# Designing a nanobody against an Arm DNA-binding domain-containing protein

The target is an Arm DNA-binding domain-containing protein from Steroidobacter sp., possibly just one domain of it.

Target sequence: MPLTNIQVEKAKPRDKHWKLFDEKGLYLLVSKDGHKWWRLKYRFGGRSDGKPGKAEKVLALGVFPEVSLKRAREKRDEARRLLADHIDPST

Starting nanobody, numbered sequentially along the chain: QVQLVETGGGLVQPGGSLRLSCTASGFTVSGKIMTWYRQAPGKQRELVAVITSKNGKTNYTDSVRGRFTISRDNTKNMVYLQMNSLKPEDTAVYYCNVFLGDSWGQGTQVTVSS

Here is the predicted structure of the unmutated complex.
Amino acid sequence: MPLTNIQVEKAKPRDKHWKLFDEKGLYLLVSKDGHKWWRLKYRFGGRSDGKPGKAEKVLALGVFPEVSLKRAREKRDEARRLLADHIDPST
Amino acid sequence: QVQLVETGGGLVQPGGSLRLSCTASGFTVSGKIMTWYRQAPGKQRELVAVITSKNGKTNYTDSVRGRFTISRDNTKNMVYLQMNSLKPEDTAVYYCNVFLGDSWGQGTQVTVSS
């Protein structure tokens, strides 16, 4: 299910870093110290370990609350437009 | 502080050419994915062209492919958009930016009219 602003605001630190998922690869990484980082998980290119399939990659999109849920989704969508055009948004 | 200044817009006839320039300050363009966007009246800002940070690969929205060319000059910290075979539908304010950037310049107006 997609995130709500309340879920993002109320997310609390745990013993380890943990992830709170939105849609289309966007998630909030909640640190042990309570920092909240927006990340986009995506696949692109070949794997460096020689295994078949595309490499899994992560793009940093900013820090909550400076970057809101709405703005994080906009950044995800911009990055996904580059991916649709076969451009790695991390490079 | 990040600043982007777009220049080179103007009024041209259909079939004409313009070269837009983008001067960046507060960061270096060589390490960034750089983009051109445009916004026509009453429409949302749309991505036009992109140039990658490392290998300099370019890509374009379908409506401008083959007519527009993005390039950059890392020594001058500038990005360019060469626009050929201009059409009335290319009329818009053009903006450059770093990919995912939140700082925008004033843009430069391109008007294609007979």

All structures and binding changes here come from a computational model, with nothing measured.

## Trial 1: Ile33→Leu, Phe99→Leu, Asp102→Gly

The binder's Ile33, in CDR1, rests against target Pro89 and Thr91. In CDR3, Phe99 covers target Glu78, Ala79, Leu82 and Pro89, while Asp102 forms salt bridges with target Arg71 and Lys75.

The predicted effect is strongly negative, so the starting design remains the incumbent. The model cannot place the variant reliably. Losing an aromatic surface and a charged anchor together could explain this, but the swaps cannot be judged separately.

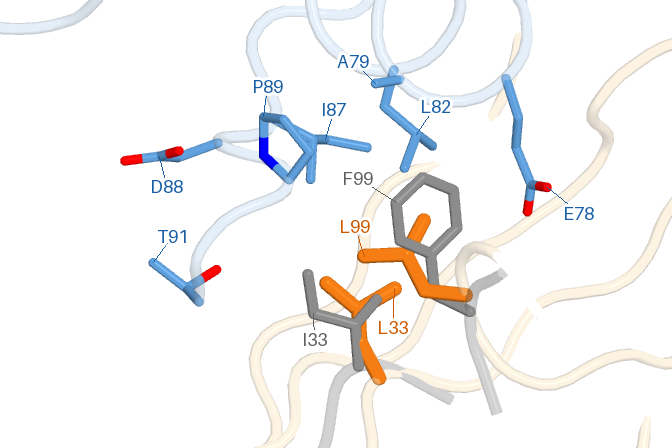
Phe99→Leu and Ile33→Leu near target Glu78, Leu82, Pro89 and Thr91, with old side chains in gray, new ones in orange and target residues in blue. Dashes in these pictures mark polar contacts in a single prediction; the text follows the consensus of the predictions, so the two can differ.

## Trial 2: Leu100→Ile, Asp102→Pro

Leu100, in CDR3, lies against target Lys75 and Glu78, and its backbone hydrogen-bonds to Lys75. Asp102 pairs with target Arg71 and Lys75.

By the model, this variant is far less likely to bind, and it is dropped. No dependable pose emerges. Proline removes the charge and constrains the backbone, while isoleucine branches closer to the main chain, so either might disturb CDR3.

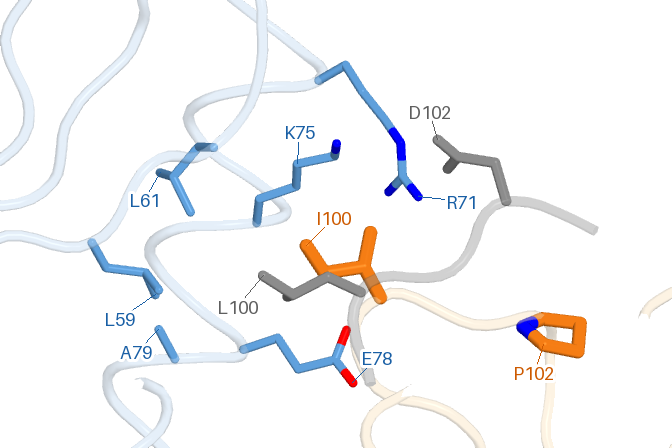
Leu100→Ile and Asp102→Pro near target Arg71, Lys75 and Glu78.

## Trial 3: Thr58→Lys

Thr58, in CDR2, has no consistent contact with the target.

Predicted binding is essentially unchanged, and the incumbent stays. Lysine finds no lasting partner either, which probably explains why the added charge matters so little.

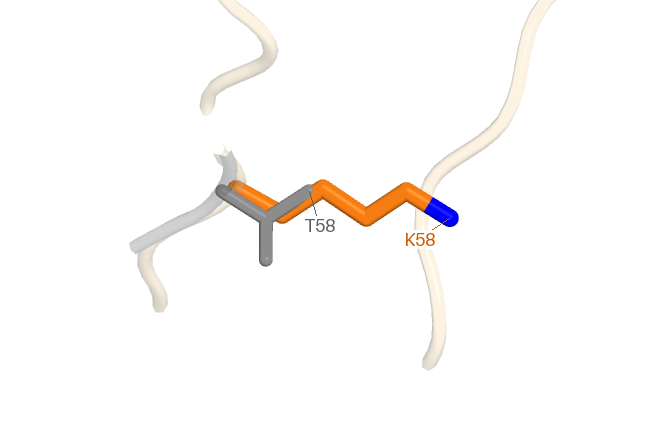
Thr58→Lys, with no target residue close enough to draw.

## Trial 4: Ile33→Met, Thr52→Ser, Leu100→Tyr

Ile33 meets target Pro89 and Thr91, Thr52 in CDR2 grazes target Ile87 and Thr91, and Leu100 sits against target Lys75 and Glu78.

Together the swaps have a large negative predicted effect and are discarded. The binder's placement becomes uncertain. Tyrosine may fit poorly where leucine meets the helix, though the other swaps could contribute.

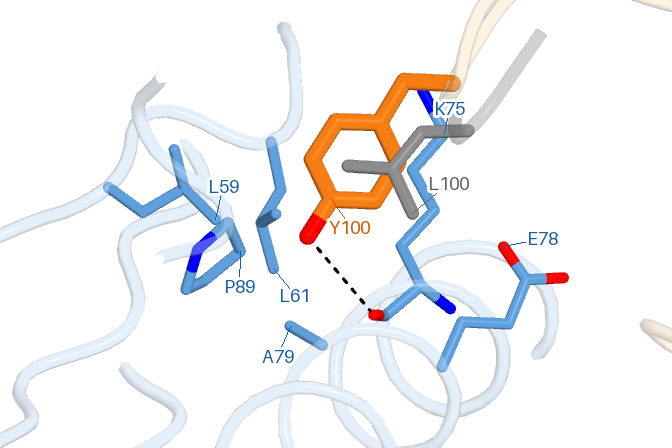
Leu100→Tyr near target Lys75, Glu78 and Ala79.

## Trial 5: Asp102→Tyr

Asp102 offers its carboxylate to Arg71 and Lys75 on the target helix.

The variant is less likely to bind, by the model, so aspartate stays. Tyr102 only brushes Arg71, and the salt bridges are gone. Binder Val50 gains contact with target Ile87, and Leu100 gains a backbone hydrogen bond to target Glu78, but these apparently do not compensate. This lone swap suggests that the basic patch wants a negative charge, consistent with the earlier glycine and proline variants.

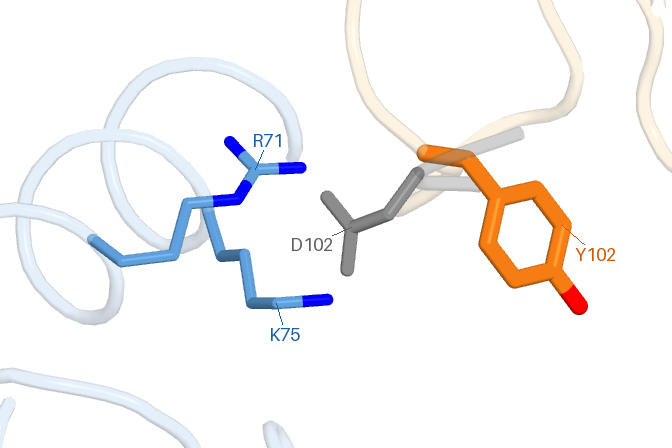
Asp102→Tyr beside target Arg71 and Lys75.

## Trial 6: Leu100→Thr, Gly101→Tyr

Leu100 contacts target Lys75 and Glu78, and its CDR3 neighbor Gly101 lightly touches target Arg71.

The model rates this pair much less likely to bind, and neither swap is kept. There is no trustworthy pose to inspect. Threonine offers less nonpolar surface than leucine, and a large ring at 101 may crowd the loop.

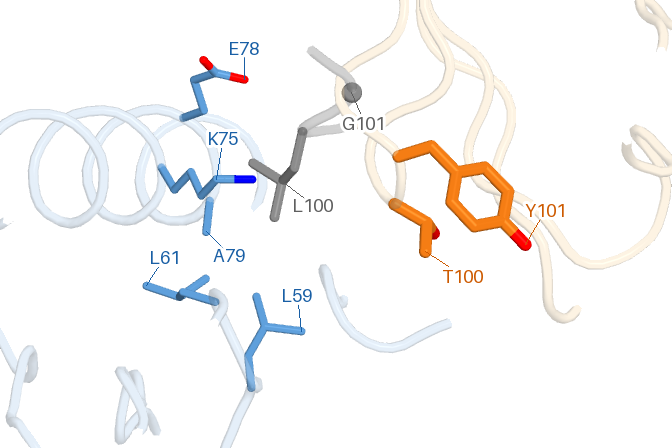
Leu100→Thr and Gly101→Tyr near target Lys75 and Glu78, with the variant laid onto the earlier design's pose.

## Trial 7: Ser53→Asn

Ser53, in CDR2, hydrogen-bonds to the backbone of target Thr91.

The predicted effect is neutral, leaving the incumbent in place. Asn53 only skims Thr91, while binder Leu47 picks up contact with target Arg81. The lost bond may be worth little, or the new contact may offset it.

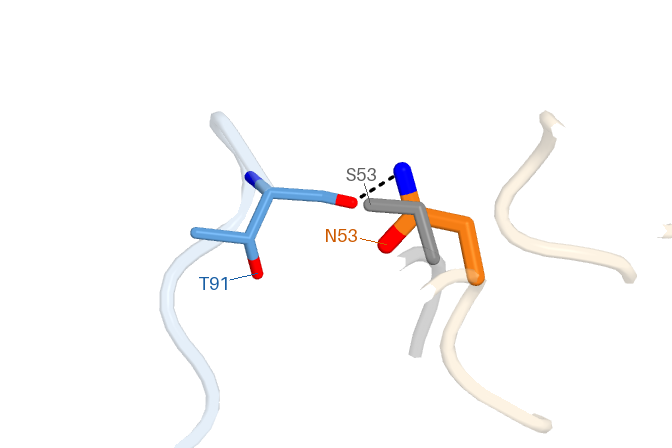
Ser53→Asn beside target Thr91.

## Trial 8: Ile33→Met, Asn55→Asp, Phe99→Leu

Ile33 touches target Pro89 and Thr91, Asn55 in CDR2 has no regular partner, and Phe99 spans target Glu78, Ala79, Leu82 and Pro89.

By the model, the variant is about as likely to bind as the incumbent, which stays. Met33 keeps isoleucine's contacts, and Asp55 remains unengaged. Leu99 holds Leu82 and Pro89 but loses Glu78 and Ala79, while binder Leu47 again reaches target Arg81. A smaller hydrophobic residue at 99 thus seems tolerable in this combination.

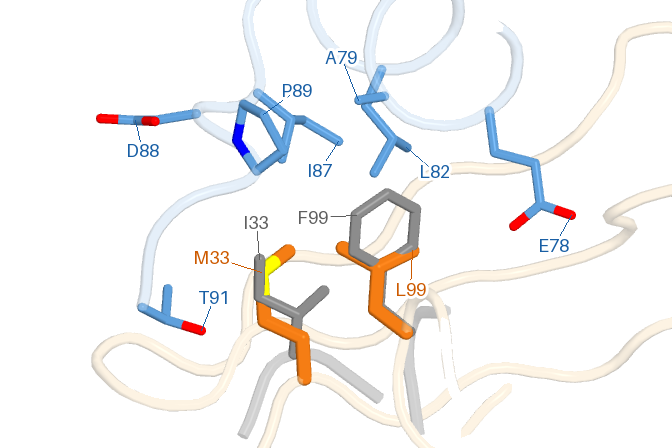
Ile33→Met and Phe99→Leu near target Glu78, Leu82, Pro89 and Thr91.

## Trial 9: Ser53→Ile

Ser53 reaches the backbone of target Thr91 with a hydrogen bond.

Little changes in predicted binding, and the swap is not adopted. Ile53 makes no stable target contact, though binder Ile33 now meets target Leu82. Together with the asparagine result, this suggests that serine's bond is dispensable.

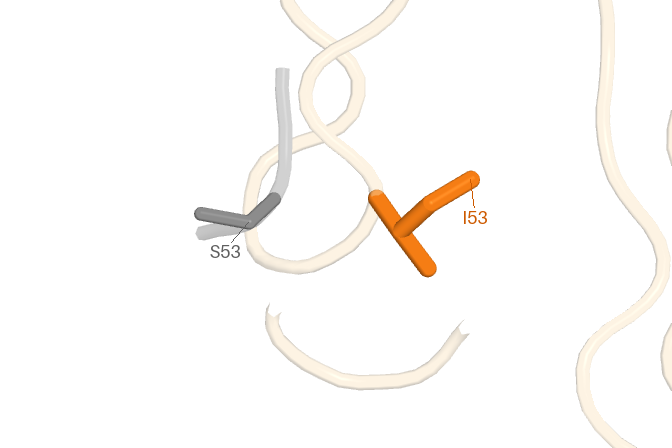
Ser53→Ile, with the old binder laid onto the new pose and no target residue close enough to draw.

## Trial 10: Thr52→Ser, Phe99→Leu

Thr52 lies at the fringe of target Ile87 and Thr91. Phe99 bridges the target's helix, at Glu78, Ala79 and Leu82, and its loop, at Pro89.

The predicted effect is negative, and the incumbent holds. The model settles on no reliable arrangement. Reduced packing at 99 is plausible, but leucine was tolerated in trial 8, so its cost seems to depend on the accompanying swaps.

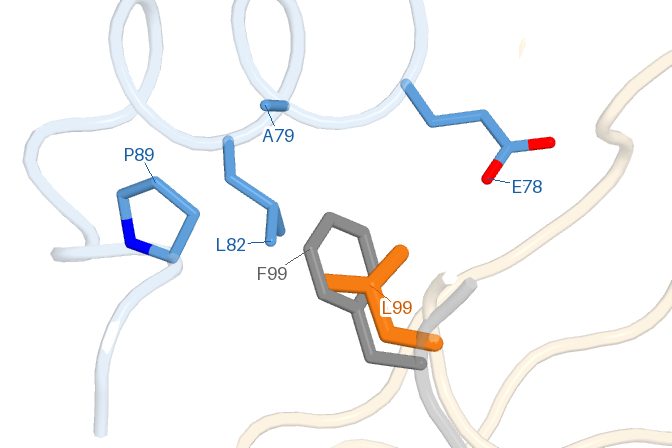
Phe99→Leu near target Glu78, Ala79, Leu82 and Pro89.

## Trial 11: Ser53→Gly, Phe99→Ile, Asp102→Ser

Ser53 bonds to target Thr91, Phe99 covers the patch around target Leu82, and Asp102 pairs with target Arg71 and Lys75.

This combination is far less likely to bind, by the model, and is set aside. Its pose is unresolved. Trial 5 makes the lost charge a reasonable suspect, possibly compounded by losing the ring at 99.

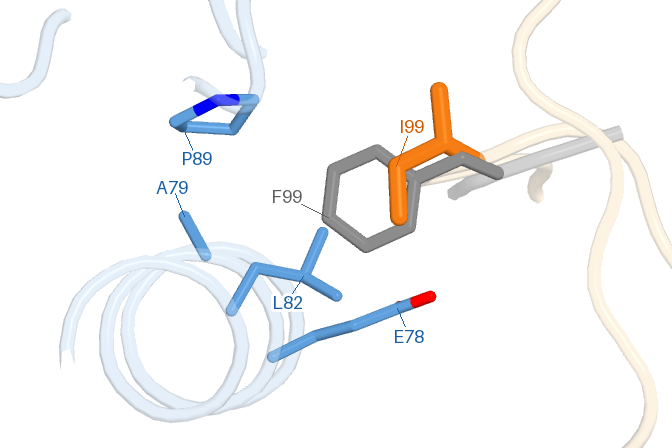
Phe99→Ile near target Glu78, Ala79, Leu82 and Pro89.

## Trial 12: Gly31→Pro, Asn59→Phe

Gly31, in CDR1, makes no persistent target contact. Asn59, in CDR2, leans on target Asp85 and Ile87.

The predicted effect is strongly positive, and the variant becomes the incumbent with both swaps. Phe59 lies against target Arg81, Leu82 and Asp85, and binder Thr61 gains a hydrogen bond to Arg81. The ring plausibly covers Leu82 and the nonpolar stem of Arg81 better than a small amide can. Pro31 remains out of contact but might stiffen CDR1, so the credit cannot be assigned to either swap alone.

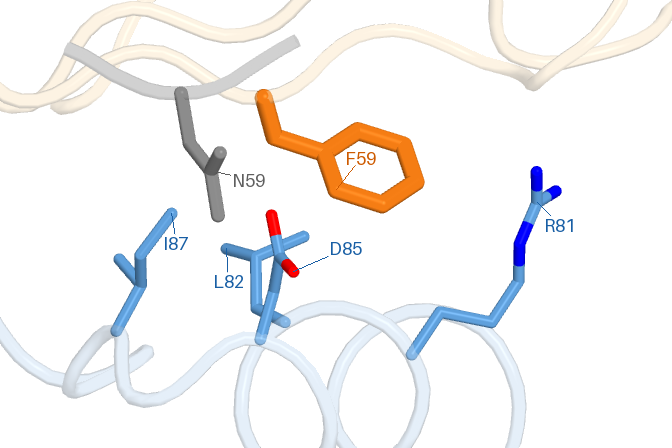
Asn59→Phe near target Arg81, Leu82, Asp85 and Ile87.

## Trial 13: Thr52→Ser

In the new incumbent, Thr52 makes only glancing contact with target Ile87.

The model sees no real difference in binding, so threonine stays. Serine grazes Ile87 in the same way, suggesting that the methyl group contributes little here.

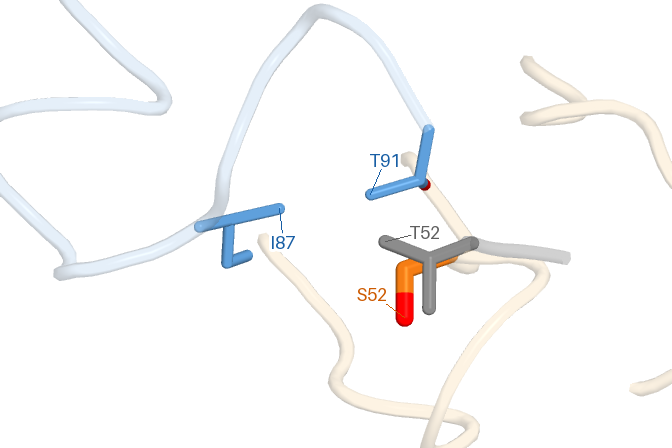
Thr52→Ser near target Ile87 and Thr91.

## Trial 14: Ile33→His

Ile33 presses against Pro89 and Thr91 in the target's terminal loop.

By the model, the variant is more likely to bind, and it takes over as incumbent. His33 preserves that packing and adds hydrogen bonds to the backbone of target Asp88 and Ser90. Its ring probably suits the loop because it combines a flat surface with polar nitrogens, which isoleucine, leucine and methionine lack.

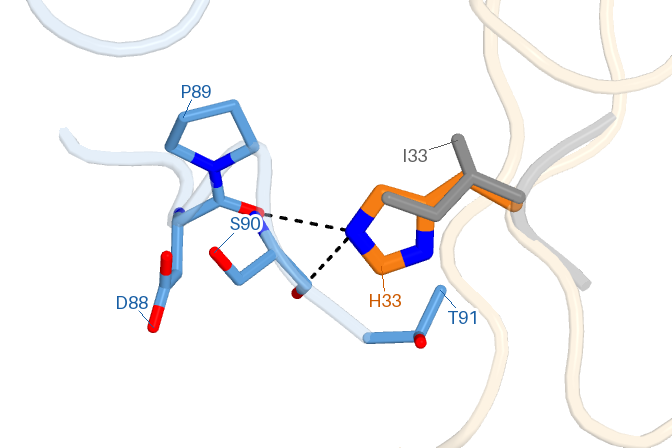
Ile33→His beside target Asp88, Pro89, Ser90 and Thr91.

## Trial 15: Thr52→Ser, Asn55→Asp, Gly101→Asp

Thr52 brushes target Ile87, and Asn55 has no settled partner. In this incumbent, the backbone of Gly101 hydrogen-bonds to target Arg71.

The predicted effect is positive, and all three swaps are carried forward. Ser52 still brushes Ile87, Asp55 stays unengaged, and Asp101 only grazes Arg71, losing the hydrogen bond. Binder His33 adds packing with target Ser90 and binder Leu47 meets target Glu78, while binder Lys54 comes close to the like-charged target Lys57.

These contacts do not clearly explain the gain. Thr52→Ser was neutral alone, so the aspartates may help through longer-range attraction to the target's basic residues, but neither is tested by itself.

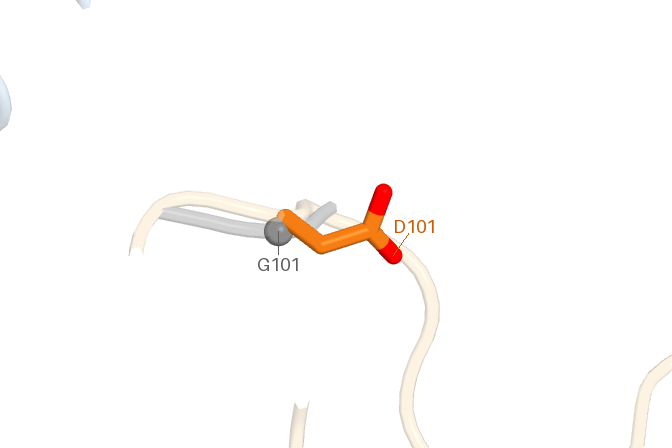
Gly101→Asp, with no target residue close enough to draw.

## Trial 16: Thr58→Ile

Thr58 now has a faint contact with target Ile87.

The predicted effect is negligible, and the incumbent stays. Ile58 touches Ile87 just as lightly. As with lysine earlier, the position seems too peripheral for its chemistry to matter.

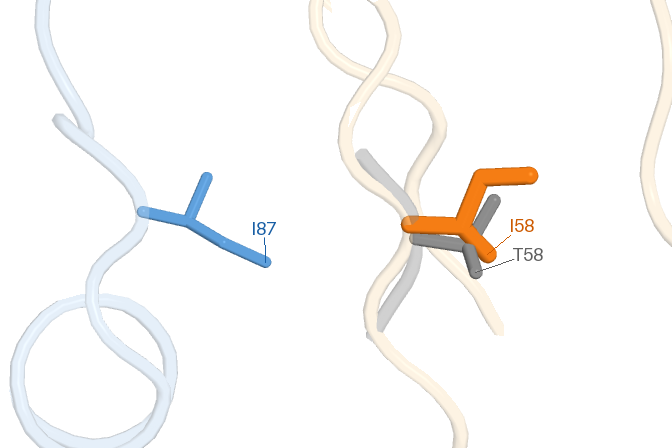
Thr58→Ile near target Ile87.

## The overall best design

The best design comes from trial 15 and carries Gly31→Pro, Ile33→His, Thr52→Ser, Asn55→Asp, Asn59→Phe and Gly101→Asp. By the model, it is far more likely to bind than the start, and its interface is confidently predicted.

Final sequence: QVQLVETGGGLVQPGGSLRLSCTASGFTVSPKHMTWYRQAPGKQRELVAVISSKDGKTFYTDSVRGRFTISRDNTKNMVYLQMNSLKPEDTAVYYCNVFLDDSWGQGTQVTVSS

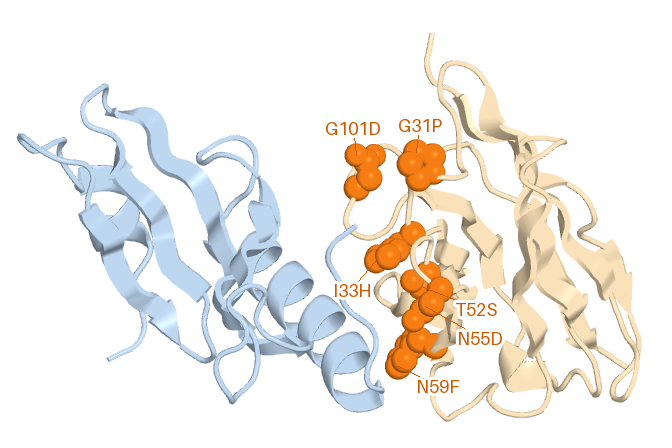
The whole final complex, with the target in pale blue, the binder in pale orange and side chains that differ from the start as orange spheres.

## What this target wants from a binder

The predictions favor hydrophobic cover around target Leu82. Binder Phe99 spans the helix and target Pro89, Phe59 lies over target Arg81 to Asp85, and Val50 also meets Leu82. At the target's terminal loop, they favor histidine at binder position 33, which both packs and hydrogen-bonds to the backbone.

Polar partners surround that core. Binder Asp102 pairs with target Arg71 and Lys75, the best-supported charge requirement. The final model also links binder Tyr37 to target Glu78, Thr61 to target Arg81, Arg65 to target Asp85, Lys54 to target Asp88, and binder Lys57 to the backbone of target His86, though no trial swaps these residues.

The predictions argue against removing the charge at binder position 102. They also favor keeping Leu100 and Phe99, with less certainty: Leu100 is only ever replaced alongside other swaps, and shrinking Phe99 is neutral at best. Single swaps at binder positions 52, 53 and 58 make little predicted difference.